# Substitutions in a minibinder against Enterocin A Immunity

A tyrosine stands near the start of a helix in Enterocin A Immunity from *Streptococcus*, offering its ring to a surface shared with isoleucines, serines and arginines. This surface is the target of a 94-residue helical minibinder. All structures and binding effects described here are computed, not measured.

Target: MRGLKWFSGGVERRREAIIILEELIQNIKCDSQLLPLKDILISYECELKKGSISIPYTLSRMNIEISNVLIENALHLSEIQSNQIKKLRELSNIRYGY

Starting binder: SEEEEEEEFRKELQKINKKIKKEFNKLFKKFQKLEKIRVKVVDKIRKIDEEDEEERRKLQKIEKKLEKILEKIEESLEKVQKKLDKIIDKLLEQ

Each design modifies the incumbent, the best binder so far, and its substitutions carry forward only if it takes over that role.

## L13→V/L91→A

Both binder leucines rest against target I71, and L91 also meets target L70. Predicted affinity falls. The smaller replacements keep these partners but probably cover them less completely.

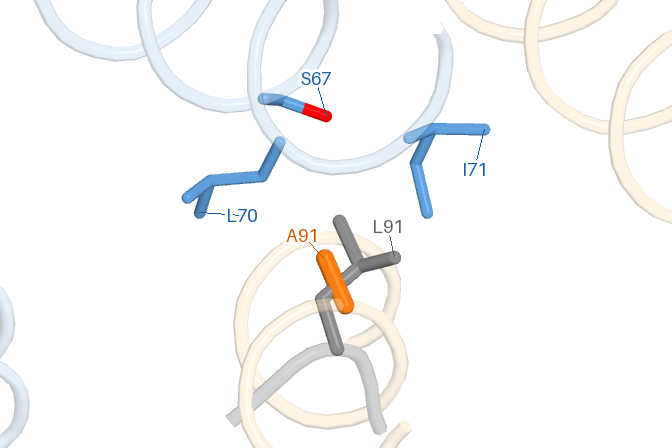
L91→A beside target S67, L70 and I71, with the old side chain gray, the new one orange and target residues blue. The close-ups each come from a single predicted structure, whose polar contacts are dashed; the text counts only contacts that most of the models share.

## Q14→K/I73→V

Binder Q14 lies against target I71, while I73, on the second helix, has no lasting partner. Computed binding is essentially unchanged. K14 keeps I71 and adds target E72, though without a salt bridge, and V73 stays unengaged.

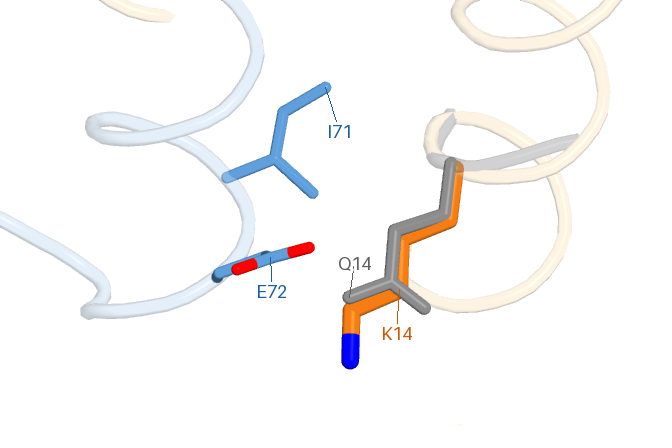
Q14→K with target I71 and E72.

## Q60→E/E63→V

Neither of these second-helix residues is in regular contact with the target. Predicted affinity holds level. Their replacements also stay clear, which probably explains the tolerance.

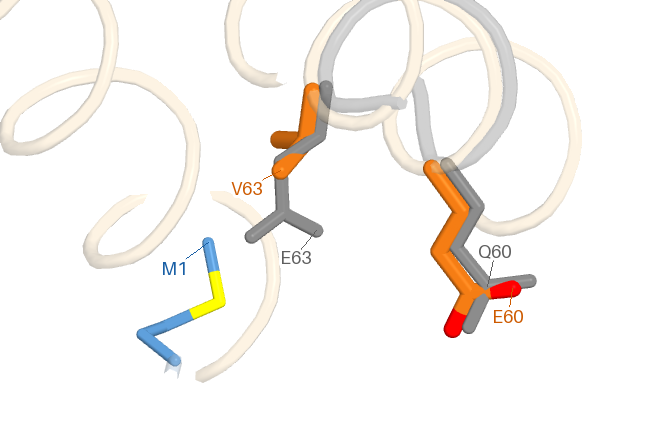
Q60→E/E63→V with target M1.

## K21→R/F28→M/L92→G

Binder K21 touches target I64 and pairs with E65, F28 meets target Y57, and L92 sits among target L77, S82, I85 and K86. Predicted affinity decreases sharply. R21 switches its salt bridge to target E72, M28 keeps Y57, and G92 loses its neighbors. Glycine may loosen the helix end, or arginine may fit poorly, but the effects cannot be separated.

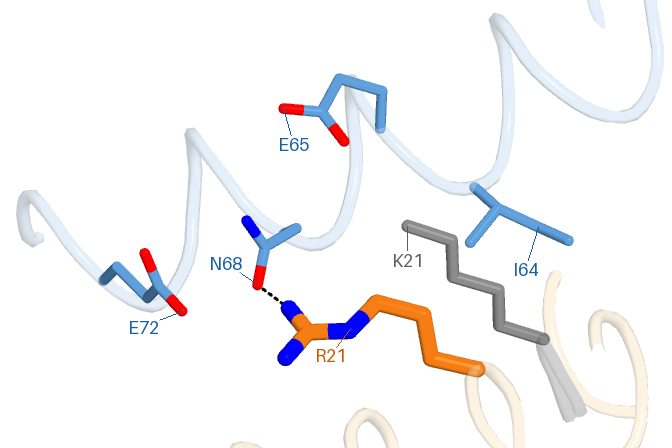
K21→R with target I64, E65, N68 and E72.

## L77→R/Q81→M/I88→F

Along the binder's second helix, L77 touches target W6, Q81 hydrogen-bonds to the backbone of target S92 and I94, and I88 meets target S67. Predicted affinity rises, making this design the incumbent.

The binder shifts position. R77 takes over the backbone bonds, adds a hydrogen bond to target S60 and lies against Y57. M81 covers S60, while F88 reaches target N63, I66, S67, I85 and R89. Arginine's ability to donate several hydrogen bonds and the ring's broader packing may both contribute.

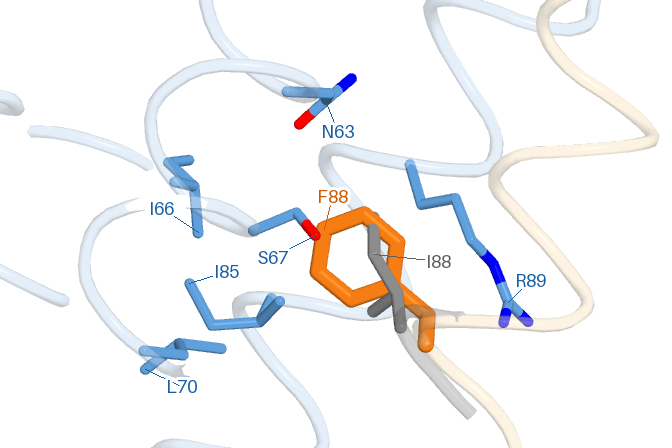
I88→F with target N63, I66, S67, L70, I85 and R89.

## I20→M/E75→K/L92→F

Binder I20 contacts target I64, E75 grazes target R95, and L92 meets target S82 and K86. By the score, the design is equivalent to the incumbent. M20 keeps I64, K75 has no stable partner, and F92 touches target L77 and S82, apparently trading one packing arrangement for a comparable one.

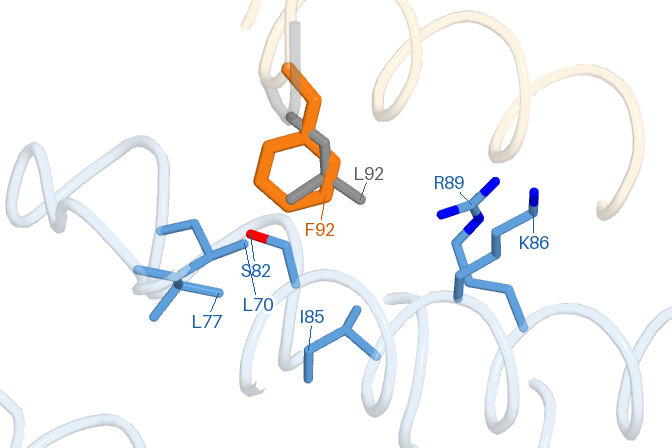
L92→F with target L70, L77, S82, I85, K86 and R89.

## E71→D/R77→M

Binder E71 rests on target L4, and R77 bonds to target S60, S92 and I94. Computed binding goes down. The binder moves again, with D71 pairing with target R2 and M77 settling on target W6. Methionine cannot replace arginine's hydrogen bonds, which is the likeliest cause.

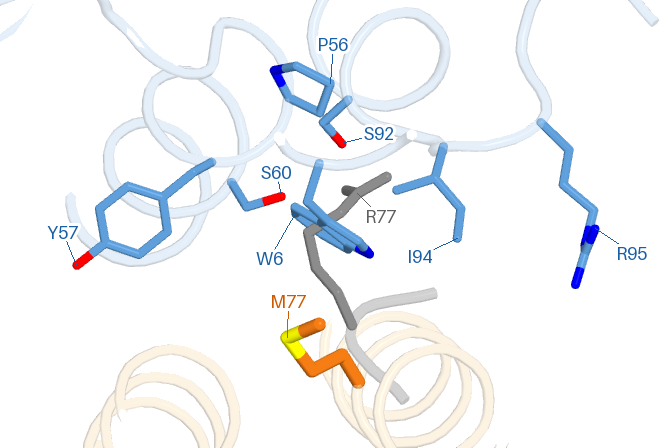
R77→M with target W6, P56, Y57, S60, S92, I94 and R95.

## F28→M/E67→A/F88→L

Binder F28 touches target Y57, E67 brushes target R2, and F88 spans the patch around target I66 and I85. Predicted affinity changes little. M28 retains Y57, A67 is free, and L88 keeps only target S67 and R89. Binder L92 now reaches I85, perhaps compensating for the missing ring.

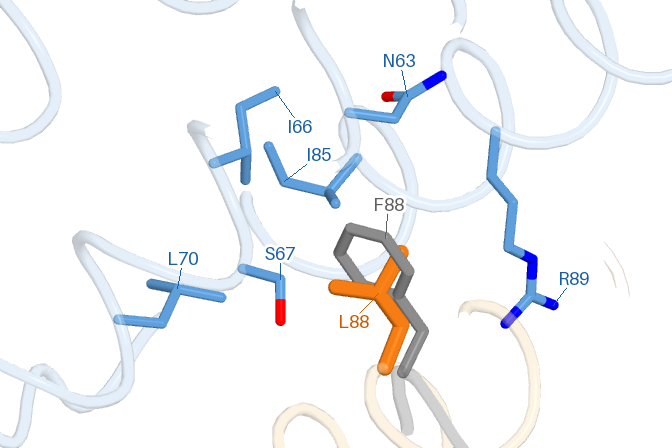
F88→L with target N63, I66, S67, L70, I85 and R89.

## F28→N/E71→R/F88→Y

Binder F28 and E71 contact target Y57 and L4 respectively, and F88 occupies the same patch as before. This design is inferior by the score. N28 stays on Y57, while Y88 hydrogen-bonds to target N63 but loses I66. R71 brings a positive charge close to target R95, so repulsion is a plausible cause, as is the cost of accommodating a hydroxyl at 88.

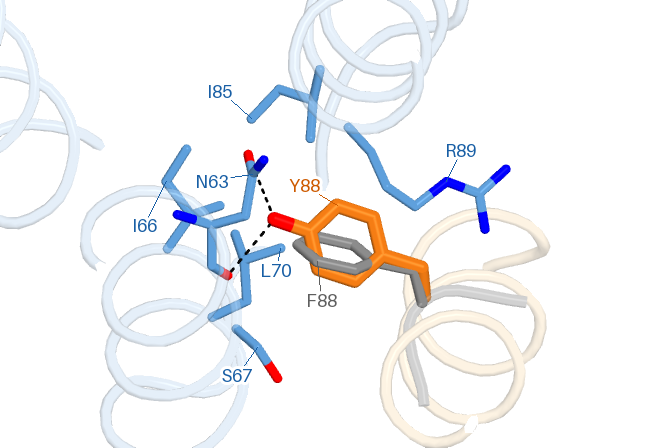
F88→Y with target N63, I66, S67, L70, I85 and R89.

## R10→K/L70→I

Binder R10 leans on target I71, whereas binder L70 makes no persistent contact. Computed binding stays about level. K10 keeps I71 and bonds to the backbone of target E72, and I70 reaches target W6. These additions may be too peripheral to matter.

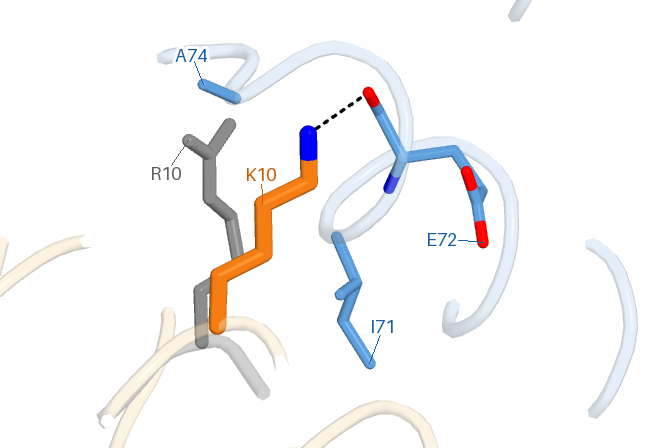
R10→K with target I71, E72 and A74.

## F28→S/E75→D

Binder F28 lies against target Y57, and E75 only just reaches target R95. Predicted affinity increases, and the design becomes the incumbent. S28 merely skims Y57, while D75 forms a salt bridge with R95. Binder E71 and E74 gain hydrogen bonds to R95 and Y57 respectively. The shorter acid may align better with the arginine, and removing the ring may let neighbors settle.

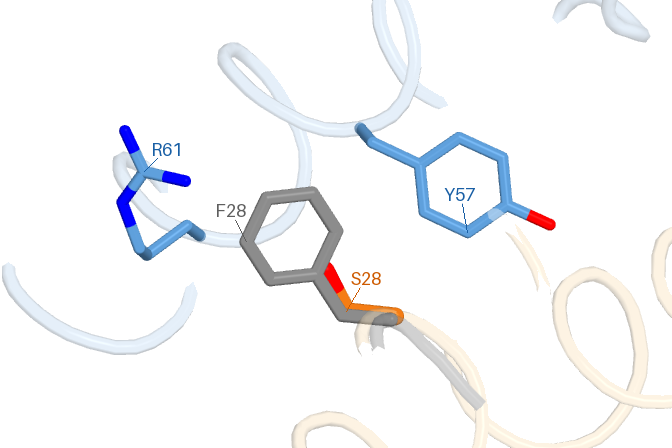
F28→S with target Y57 and R61.

## E71→F/D89→I

Binder E71 touches target W6 and shares a backbone hydrogen bond with R95, while D89 pairs with target R89. There is no clear change in predicted affinity. F71 keeps W6, but both polar interactions disappear, suggesting that neither is essential.

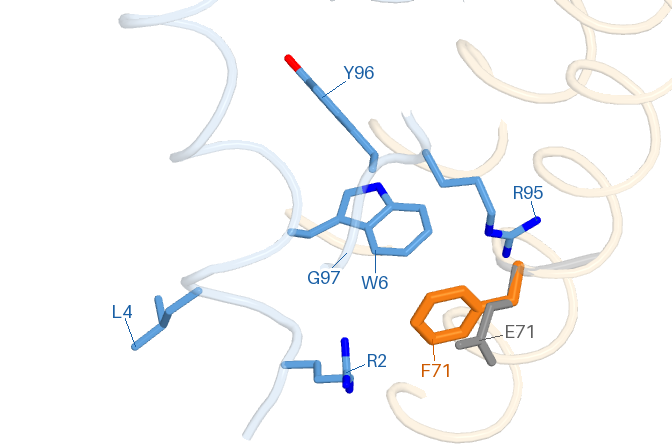
E71→F with target R2, L4, W6, R95, Y96 and G97.

## Q14→R/N17→V

On the binder's first helix, Q14 and N17 both contact target I71, and N17 hydrogen-bonds to target S67. Predicted affinity falls steeply. R14 pairs with target E72 instead of covering I71, and V17 touches S67 and I71 without bonding. Leaving the serine hydroxyl against a nonpolar side chain may be costly, as may valine's low helix propensity, although R14 could share responsibility.

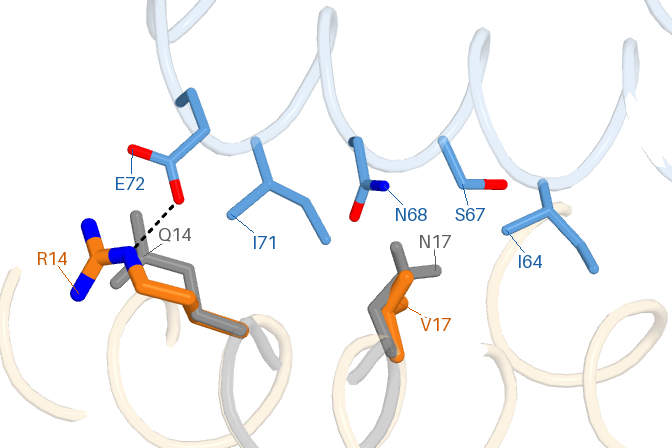
Q14→R/N17→V with target I64, S67, N68, I71 and E72.

## K21→A/E71→F

Binder K21 lies along target I64, and E71 engages target W6 and R95. The design scores about as well as the incumbent. A21 scarcely reaches I64, and F71 retains only W6. The lysine seems dispensable, perhaps because other binder residues also cover I64.

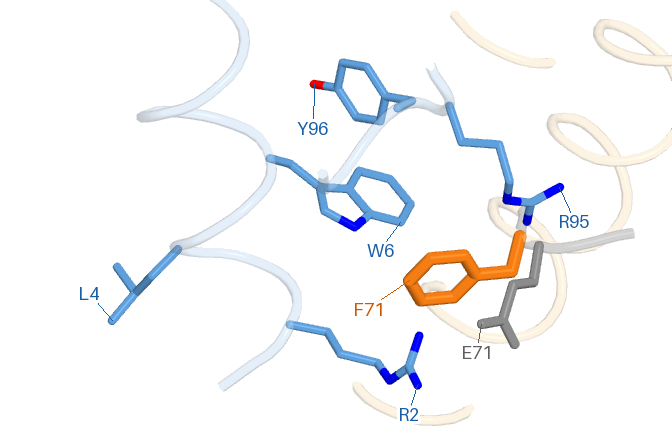
E71→F with target R2, L4, W6, R95 and Y96.

## E78→L/L92→D

Binder E78 forms a salt bridge with target R95, and L92 touches target S82. Computed binding goes up, giving a new incumbent. L78 lies against target N93 and R95, D92 hardly meets S82, and binder M81 gains target I64 and S92. With binder D75 already pairing with R95, nonpolar packing at 78 may be worth more than another acid, though its effect is not isolated.

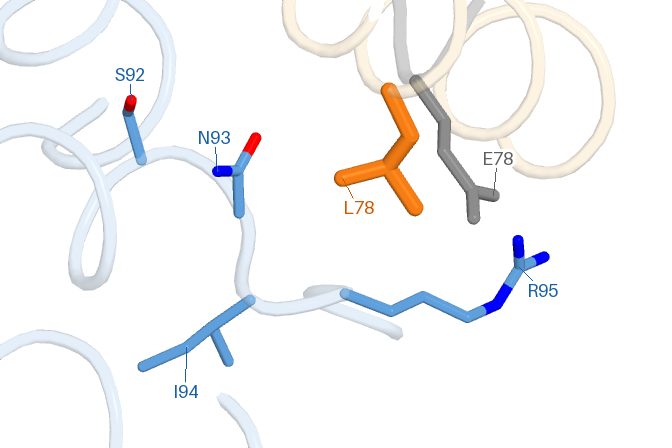
E78→L with target S92, N93, I94 and R95.

## F24→D/L78→W

Binder F24 nestles among target Y57, S60, R61 and I64, while L78 covers target N93 and R95. Predicted affinity decreases. D24 keeps only I64, whereas W78 preserves its partners and bonds to the backbone of N93. Exchanging a well-packed ring for a small charged group at 24 is the more probable cause.

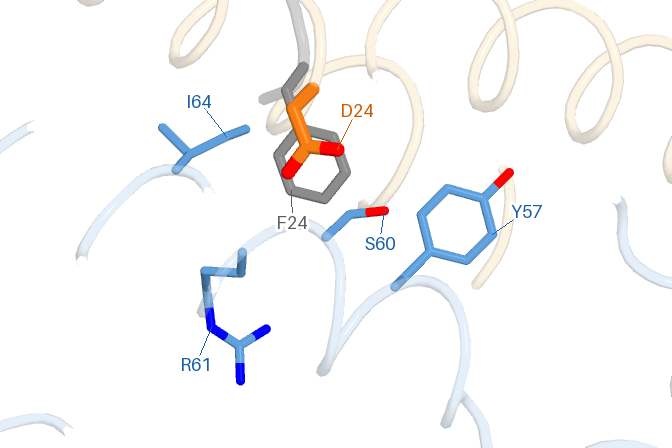
F24→D with target Y57, S60, R61 and I64.

## R10→I/I73→F/L78→Q

Binder R10 meets target I71 and A74, I73 grazes target Y57, and L78 rests on target N93 and R95. Computed binding remains much the same. I10 nearly loses I71, F73 makes a backbone hydrogen bond with Y57, and Q78 bonds to R95 and the N93 backbone. These polar contacts may offset the reduced packing.

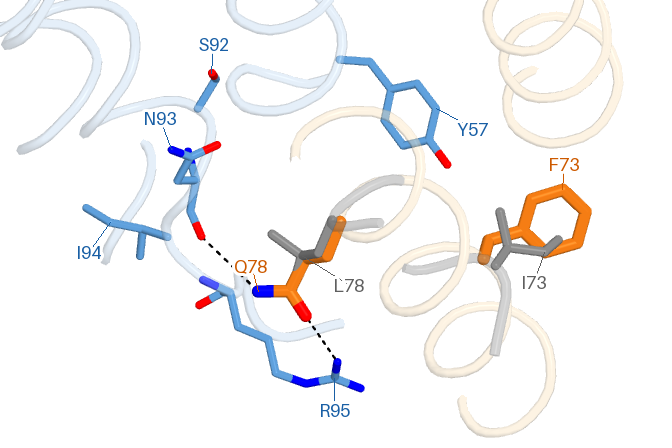
I73→F/L78→Q with target Y57, S92, N93, I94 and R95.

## The resulting binder

The best design overall is the one produced by E78→L/L92→D, which also inherits L77→R/Q81→M/I88→F and F28→S/E75→D. Its predicted affinity is far above that of the starting binder, and its interface is modelled with confidence.

Final binder: SEEEEEEEFRKELQKINKKIKKEFNKLSKKFQKLEKIRVKVVDKIRKIDEEDEEERRKLQKIEKKLEKILEKIEDSRLKVMKKLDKIFDKLDEQ

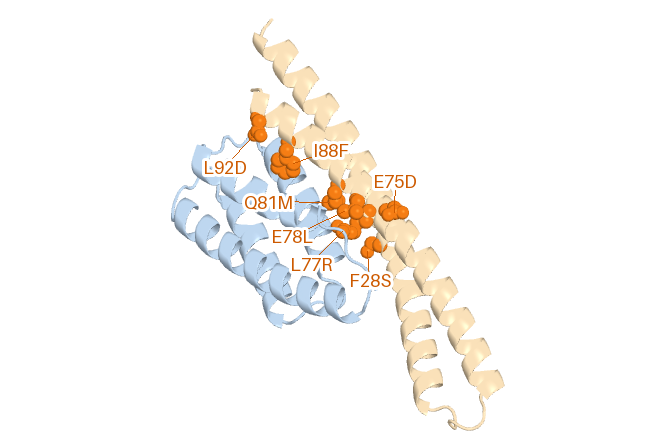
The final complex, with the target pale blue, the binder pale orange and side chains that differ from the start as orange spheres.

## What the target asks of a binder

Because substitutions arrive in groups, preferences at single positions remain inferences. On the binder's first helix, the predictions favor a hydrogen-bonding N17 opposite target S67 and an aromatic F24 between target Y57 and I64. Leucines at binder positions 13 and 91 cover target I71 from both helices.

On the second helix, they favor R77 for bonding to target S60 and the S92 and I94 backbone, with methionine at 81 and a sizeable nonpolar residue, phenylalanine or leucine, at 88. Target R95 is well served by aspartate at binder position 75 together with leucine or glutamine at 78.

Binder positions 10, 28 and 92 accept varied side chains. The predictions argue against losing the hydrogen bonds at 17 or 77, placing an acid at 24, shrinking 13 and 91 together, or setting a positive charge at 71 beside target R95. Arginine at 14 or 21, tyrosine at 88 and glycine at 92 also warrant caution, since each appears only in a design with lower predicted affinity.